# Side-chain replacements in a nanobody against a DUF1318 protein

The target was the DUF1318 domain-containing protein from Enterobacterales.

Target sequence: MKKRVLWLMAIGGLFSSMAMALTLDEAKTQGRLGETLSGYVAPVKQDAQTLELVSRINNGRSEQYQQVAQANHITIDQVARMAGQKLVARAQPGEYVRGINGQWLKK

Starting nanobody, numbered sequentially along the chain: QLQLVESGGGLVQAGGSLRLSCTASGSTDDMGWFRQGPGKEREFVASILVSYSSTYYVDSVKGRFTISRDNAKNTLYLQMNSLKSEDTAVYYCAALRFLSVGISLHWGKGTRVTVSS

Folding the sequences together gives this model.
Amino acid sequence: MKKRVLWLMAIGGLFSSMAMALTLDEAKTQGRLGETLSGYVAPVKQDAQTLELVSRINNGRSEQYQQVAQANHITIDQVARMAGQKLVARAQPGEYVRGINGQWLKK
Amino acid sequence: QLQLVESGGGLVQAGGSLRLSCTASGSTDDMGWFRQGPGKEREFVASILVSYSSTYYVDSVKGRFTISRDNAKNTLYLQMNSLKSEDTAVYYCAALRFLSVGISLHWGKGTRVTVSS
């Protein structure tokens, strides 16, 4: 596991209970979900495990984007779109991303 | 510390053109322009993803504004054509950074654009 995966797990709860759970990085690698230019992940696969992870990740992001939006007197959507641009750009080869046209692209 | 310095603002007639510049003191991947008109909240104008040459625009400026970047100069540009009085605003350069503790937005001081009718 890479250091950035451990950082995400520290935000998301107990590490030992998450050792059996699907991580965001694992889900991206498996093609189950991807980053979007909106700043939120979207499901590529529609199974319950993927949908639950998407919801959990996006709830955490929404809270963070709201804090940044309030601090900077801009809208949450403006923050989210700027973050999405960076997250899509940082996606690794083989991961799915989705742009303005709503179509998935495998990097 | 990342510093963003805008220039190129001024007074211009409706239908005219201006080019704004923003020079960054450090490496940035994602940069964009926001603006704040009189009595309005700051709003998104345009952004560019350097790695993909992808650009995004608010609908009110599509076809009139062009965002670009000179990587060698670490400088972001906004070419503004067919200017309208509603484009009057302070224009801010912005960069988003991901930090270990969260997301940080960085702003320039702004450059004023006034479009006379």

Every binding outcome here was computed from a predicted structure, and neither structures nor outcomes were measured.

## L49->F

We begin with L49->F, which put an aromatic ring in place of a nanobody leucine. The starting design could not be placed reliably on the target, so L49 had no known partners. The mutant scored about the same and was just as hard to place. Extra hydrophobic bulk apparently offered nothing, and the starting design was kept.

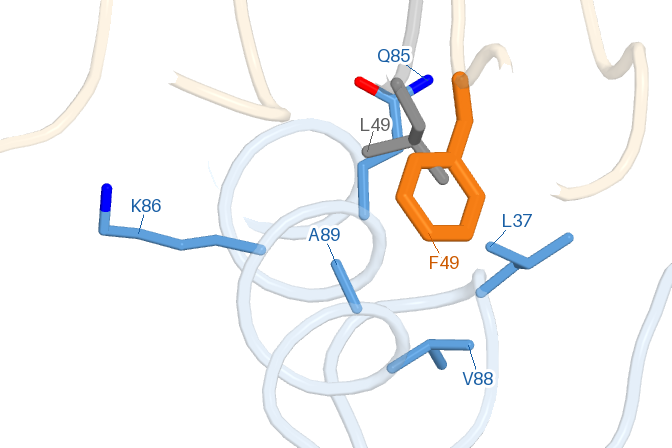
L49->F, with the old side chain in gray, the new one in orange and target residues, including Q85, K86 and A89, in blue. Throughout, dashed lines are the polar contacts of just the one model drawn; the text follows the consensus of the predictions, so the two can differ.

## L49->E and V101->R

This mutant put charges at two hydrophobic positions, L49->E and V101->R, neither of which had assignable contacts. The modelled interaction got stronger, making this the best design so far.

A defined pose emerged, with E49 against target Q85 and A89, and R101 grazing target Q64. Glutamate may have suited the surroundings of the target's positively charged K86, but the replacements came together, so neither could take the credit alone.

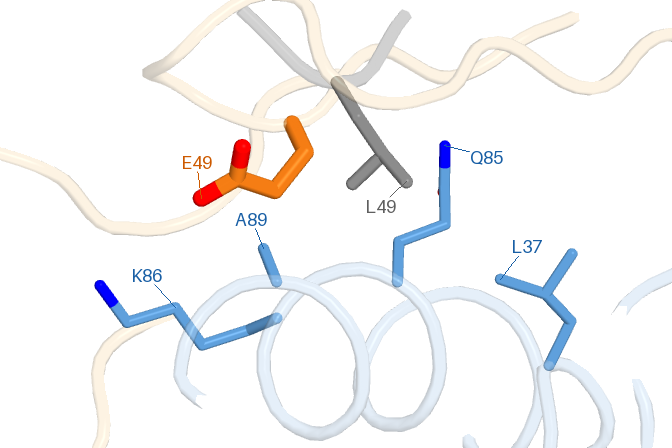
L49->E beside target L37, Q85, K86 and A89.

## G102->Y

Nanobody G102 only brushed target Q64, and G102->Y gave it a large ring. The predicted effect was negative, so glycine stayed. The pose became uncertain, perhaps because the loop lacked room for tyrosine or needed a backbone shape that glycine adopts more easily.

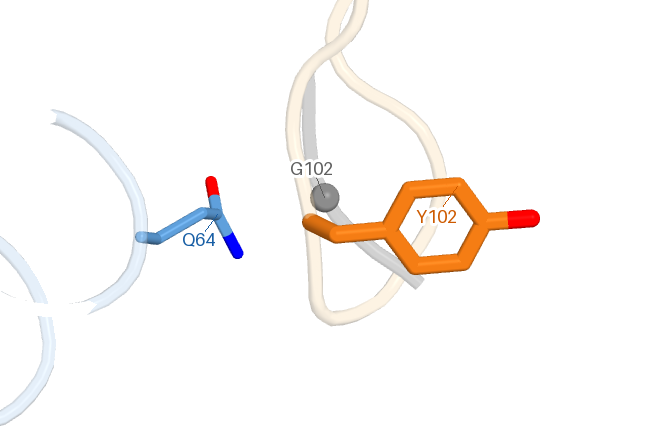
G102->Y near target Q64.

## I103->M

Next door, I103 lay against target Q64, Y65 and V68, and its backbone formed a hydrogen bond to Q64. With I103->M, the mutant scored below the best design so far.

Methionine reached the same residues, but the hydrogen bond was gone. Its flexible chain may have held this helical surface less firmly than branched isoleucine did.

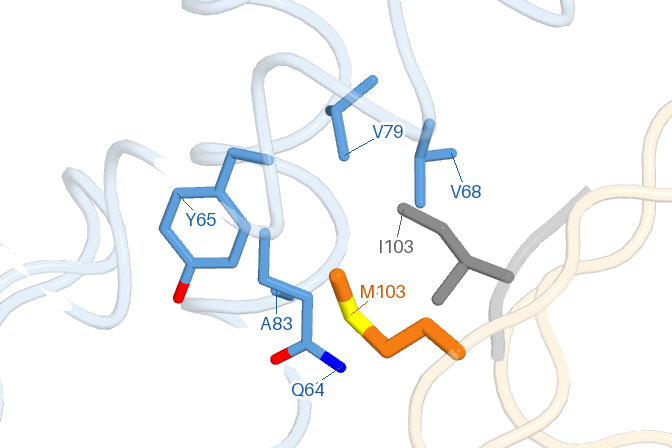
I103->M among target Q64, Y65, V68, V79 and A83.

## M31->E

M31->E placed an acid where methionine had made only glancing contact with target M82. The replacement was predicted to be advantageous and was carried forward.

E31 itself still hardly met M82, and the changes lay elsewhere. Target K86 gained packing from nanobody E49 and a hydrogen bond from nanobody S51, while losing its contact with nanobody D30. The benefit was therefore probably indirect, arising from a rearrangement around that lysine.

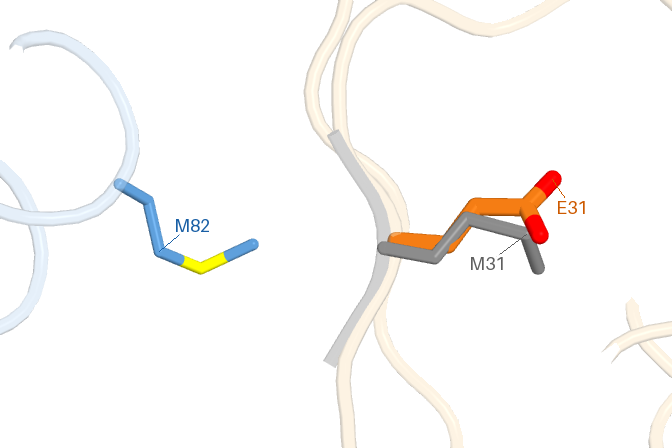
M31->E next to target M82.

## R101->F

By now, nanobody R101 made a backbone hydrogen bond to target Q64. R101->F exchanged its charged side chain for an aromatic one, and the modelled interaction got far weaker.

No reliable pose remained. Phenylalanine has the same backbone groups, so the old contact did not explain the loss. This position may simply have preferred a residue at ease in water.

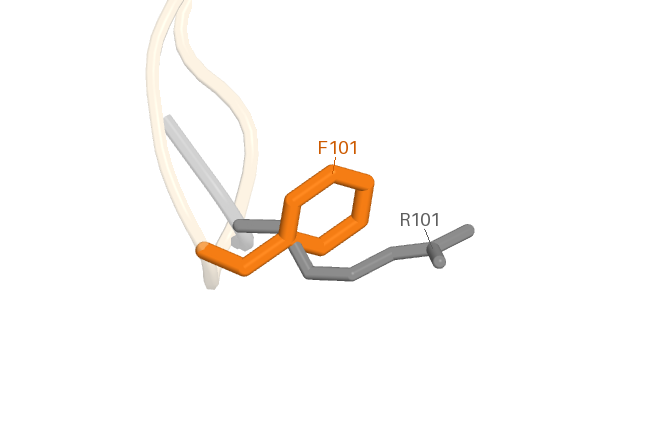
R101->F, with no target residue close enough to be drawn.

## S47->R and I103->V

S47->R enlarged a serine that hydrogen-bonded to target Q85. Alongside it, I103->V shortened the residue that rested on target Y65 and V68 and bonded through its backbone to Q64. The pair scored far below the best design so far.

The nanobody could no longer be placed with confidence. Arginine might have crowded the serine's site, or valine might have left a gap, and this mutant could not separate the two.

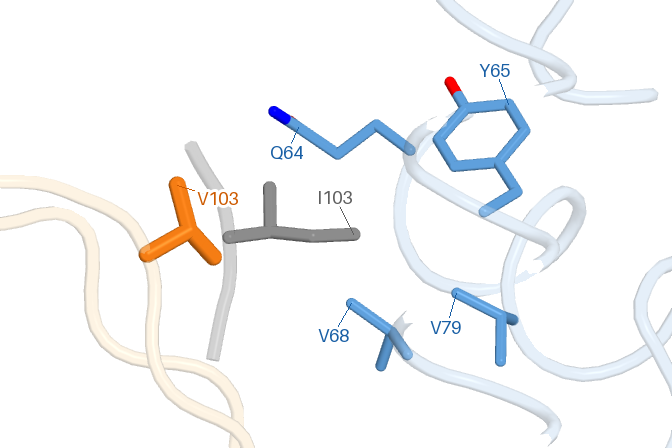
I103->V, with the mutant laid onto the earlier design's pose, near target Q64, Y65, V68 and V79.

## T55->N

Nanobody T55 sat just within reach of target Q85, and T55->N swapped one small polar residue for another. It was predicted to be tolerated, with no clear gain, so threonine was retained.

N55 skimmed Q85 in the same way. Nanobody F34 lost its packing on target Q78, and nanobody S51 its hydrogen bond to target K86, suggesting that neither contact was decisive.

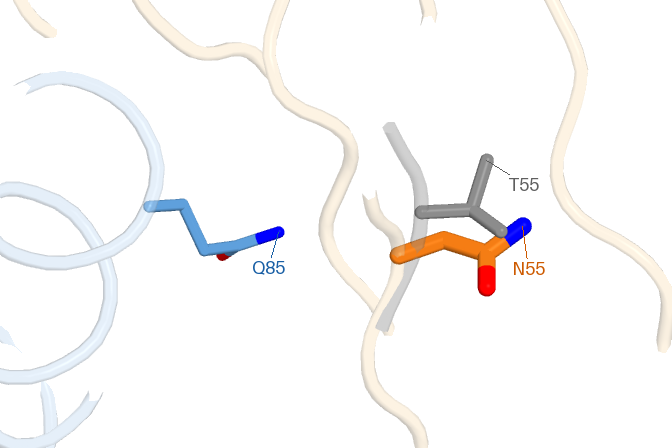
T55->N beside target Q85.

## G102->A

Back at the glycine that grazed target Q64, G102->A added only a methyl group. The predicted effect was strongly negative.

A102 still touched Q64 lightly, and nanobody I103 even gained packing on it, so the contacts offered no explanation. Since small alanine and large tyrosine both fared poorly, the loop probably depended on glycine's backbone freedom or its lack of a side chain.

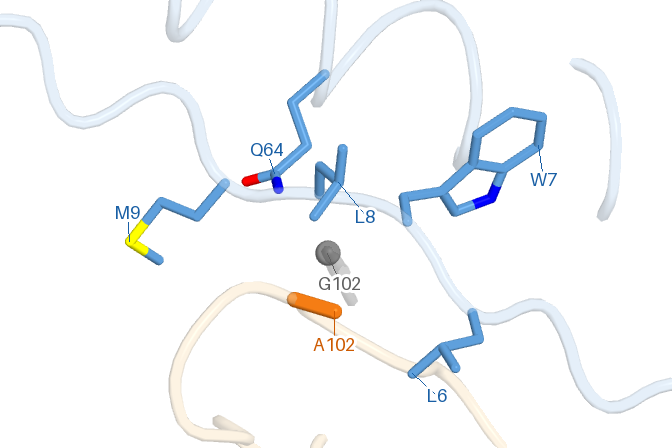
G102->A with target Q64 and the target stretch from L6 to M9.

## F98->Y and I103->M

F98->Y added a hydroxyl to a ring nestled against target A83, K86 and L87. It came with I103->M, at the residue contacting target Q64, Y65 and V68. Together they were predicted to be severely damaging.

The pose was now undefined. Methionine had already been unfavorable in an earlier background, and a hydroxyl in largely nonpolar surroundings could have added to the cost, although tyrosine was never tested alone.

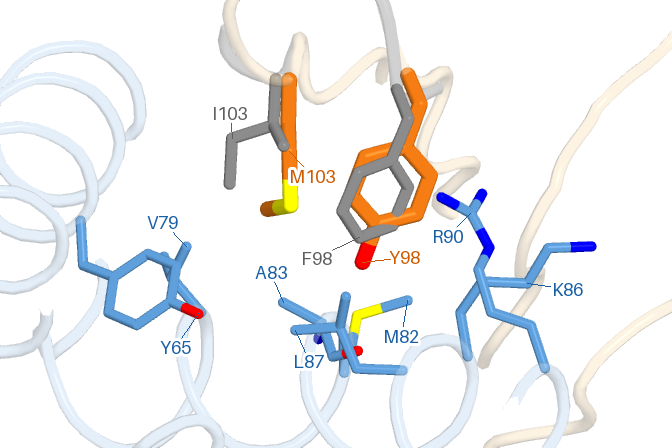
F98->Y and I103->M, with the mutant laid onto the earlier design's pose, among target residues including Y65, A83, K86 and L87.

## E49->D

Nanobody E49 lay along target Q85, K86 and A89 and formed a salt bridge with K86. E49->D kept the charge but removed one methylene group. This mutant scored far below the best design so far.

It also had no dependable pose. Negative charge alone was evidently insufficient, and glutamate's length probably let it both cover the helix and reach the lysine.

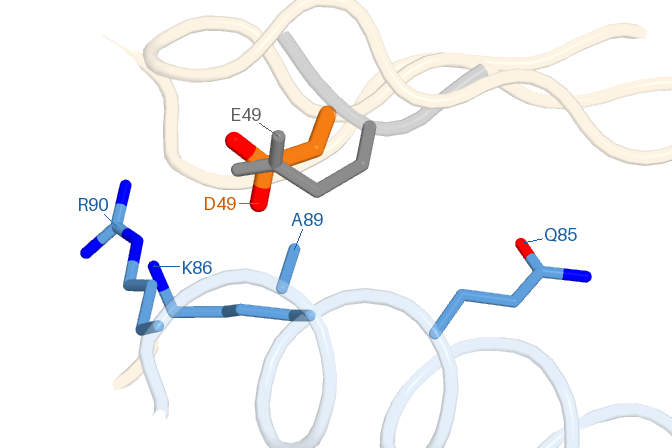
E49->D near target Q85, K86, A89 and R90.

## D29->N

Another nanobody acid, D29, also packed against target K86 and formed a salt bridge with it. D29->N removed the charge while roughly preserving the shape. The modelled interaction weakened.

N29 had no lasting contact with the target. Nanobody E49 also lost its packing and salt bridge with K86, and nanobody D30 came away from target M82. New hydrogen bonds, from nanobody S54 to target Q85 and from the nanobody's L96 backbone to K86, did not compensate. The charge likely helped organize this whole patch.

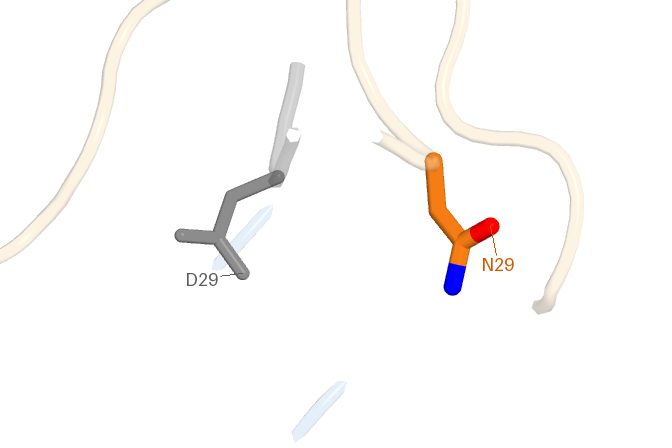
D29->N, with the old binder laid onto the new pose and no target residue near enough to be drawn.

## S47->V

S47->V replaced the serine that hydrogen-bonded to target Q85 with a branched, nonpolar residue. The predicted effect was large and negative, and the placement on the target became unreliable. Valine has no hydroxyl and takes up more room. Together with the earlier arginine-containing mutant, this suggested a site suited to a small polar side chain.

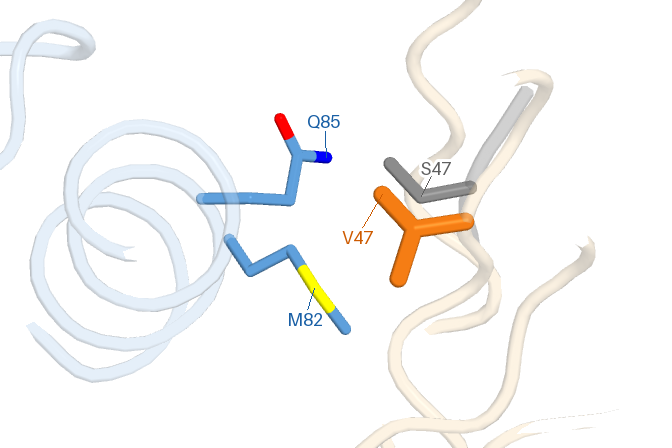
S47->V beside target M82 and Q85.

## D29->Q

With D29->Q, a longer, neutral amide took over from the aspartate paired with target K86. The modelled interaction became much weaker.

Q29 found no steady partner. K86 also lost its salt bridge to nanobody E49 and its hydrogen bond to nanobody S51, while nanobody D30 again left target M82. Both amides had now disrupted this network, pointing to the missing charge as the likely cause.

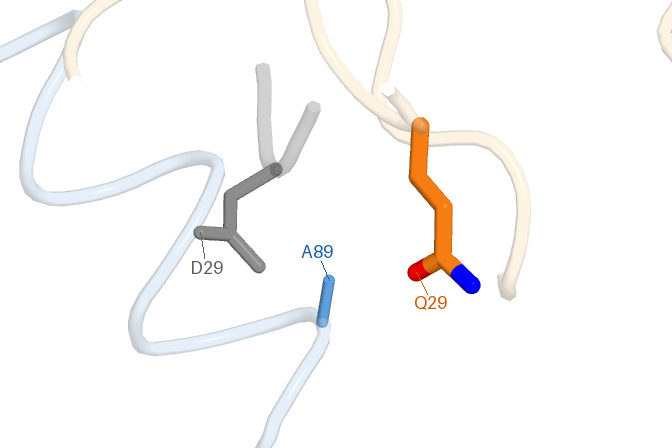
D29->Q, with the old binder laid onto the new pose, near target A89.

## T55->D and L96->I

T55->D added a charge at the fringe of target Q85, while L96->I moved the branch point of a side chain resting on target M82. The combination was predicted to be highly damaging.

No trustworthy pose was left to inspect. Isoleucine may have fitted the helix poorly, but tolerance of asparagine at position 55 did not guarantee tolerance of an acid, so either replacement could have been responsible.

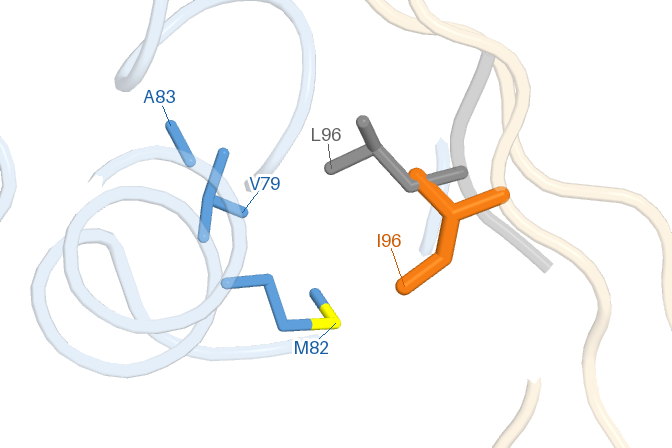
L96->I among target V79, M82 and A83.

## D30->V

Nanobody D30 held a charged group against the hydrophobic M82 of the target, and D30->V made that position nonpolar. The mutant scored far above the best design so far and took its place.

V30 packed against target M82, Q85 and K86. Nanobody L105 gained contacts with target I74 and M82, although nanobody I103 lost its backbone hydrogen bond to target Q64. Valine probably matched the methionine and the neighboring side-chain carbons, while avoiding the cost of stripping water from a carboxylate.

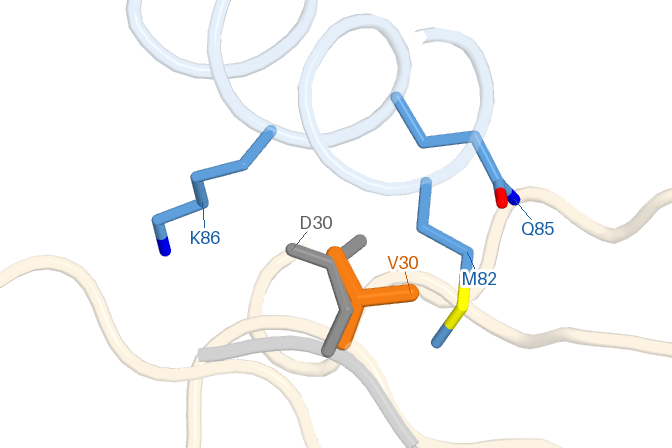
D30->V against target M82, Q85 and K86.

## D30->V, M31->E, L49->E and V101->R together

The best design overall carried these four replacements. It scored far above the start, and its interface was predicted with confidence.

Final sequence: QLQLVESGGGLVQAGGSLRLSCTASGSTDVEGWFRQGPGKEREFVASIEVSYSSTYYVDSVKGRFTISRDNAKNTLYLQMNSLKSEDTAVYYCAALRFLSRGISLHWGKGTRVTVSS

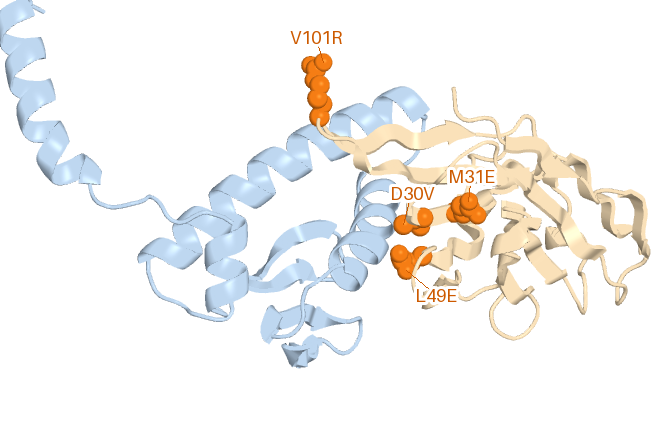
The whole final complex, with the target in pale blue, the nanobody in pale orange and side chains that differ from the start as orange spheres.

So what did this target want from a binder? Around its K86, the predictions favored an acid at nanobody position 29 and the reach of glutamate at 49, with a small hydrogen-bonding serine at 47 facing target Q85.

Nearby, they favored hydrophobic residues: V30 and L96 on target M82, F98 on target A83 and L87, and I103 on target Y65 and V68. Nanobody F34, F44, S51, Y52, L105 and W107 completed the modelled interface but were never varied. At its edges, E31, R101 and G102 were preferred despite little direct contact.

The predictions argued against neutralizing D29, shortening E49, placing an acid at 30, or putting valine at 47, phenylalanine at 101 or methionine at 103. At position 102, they disfavored even a methyl group.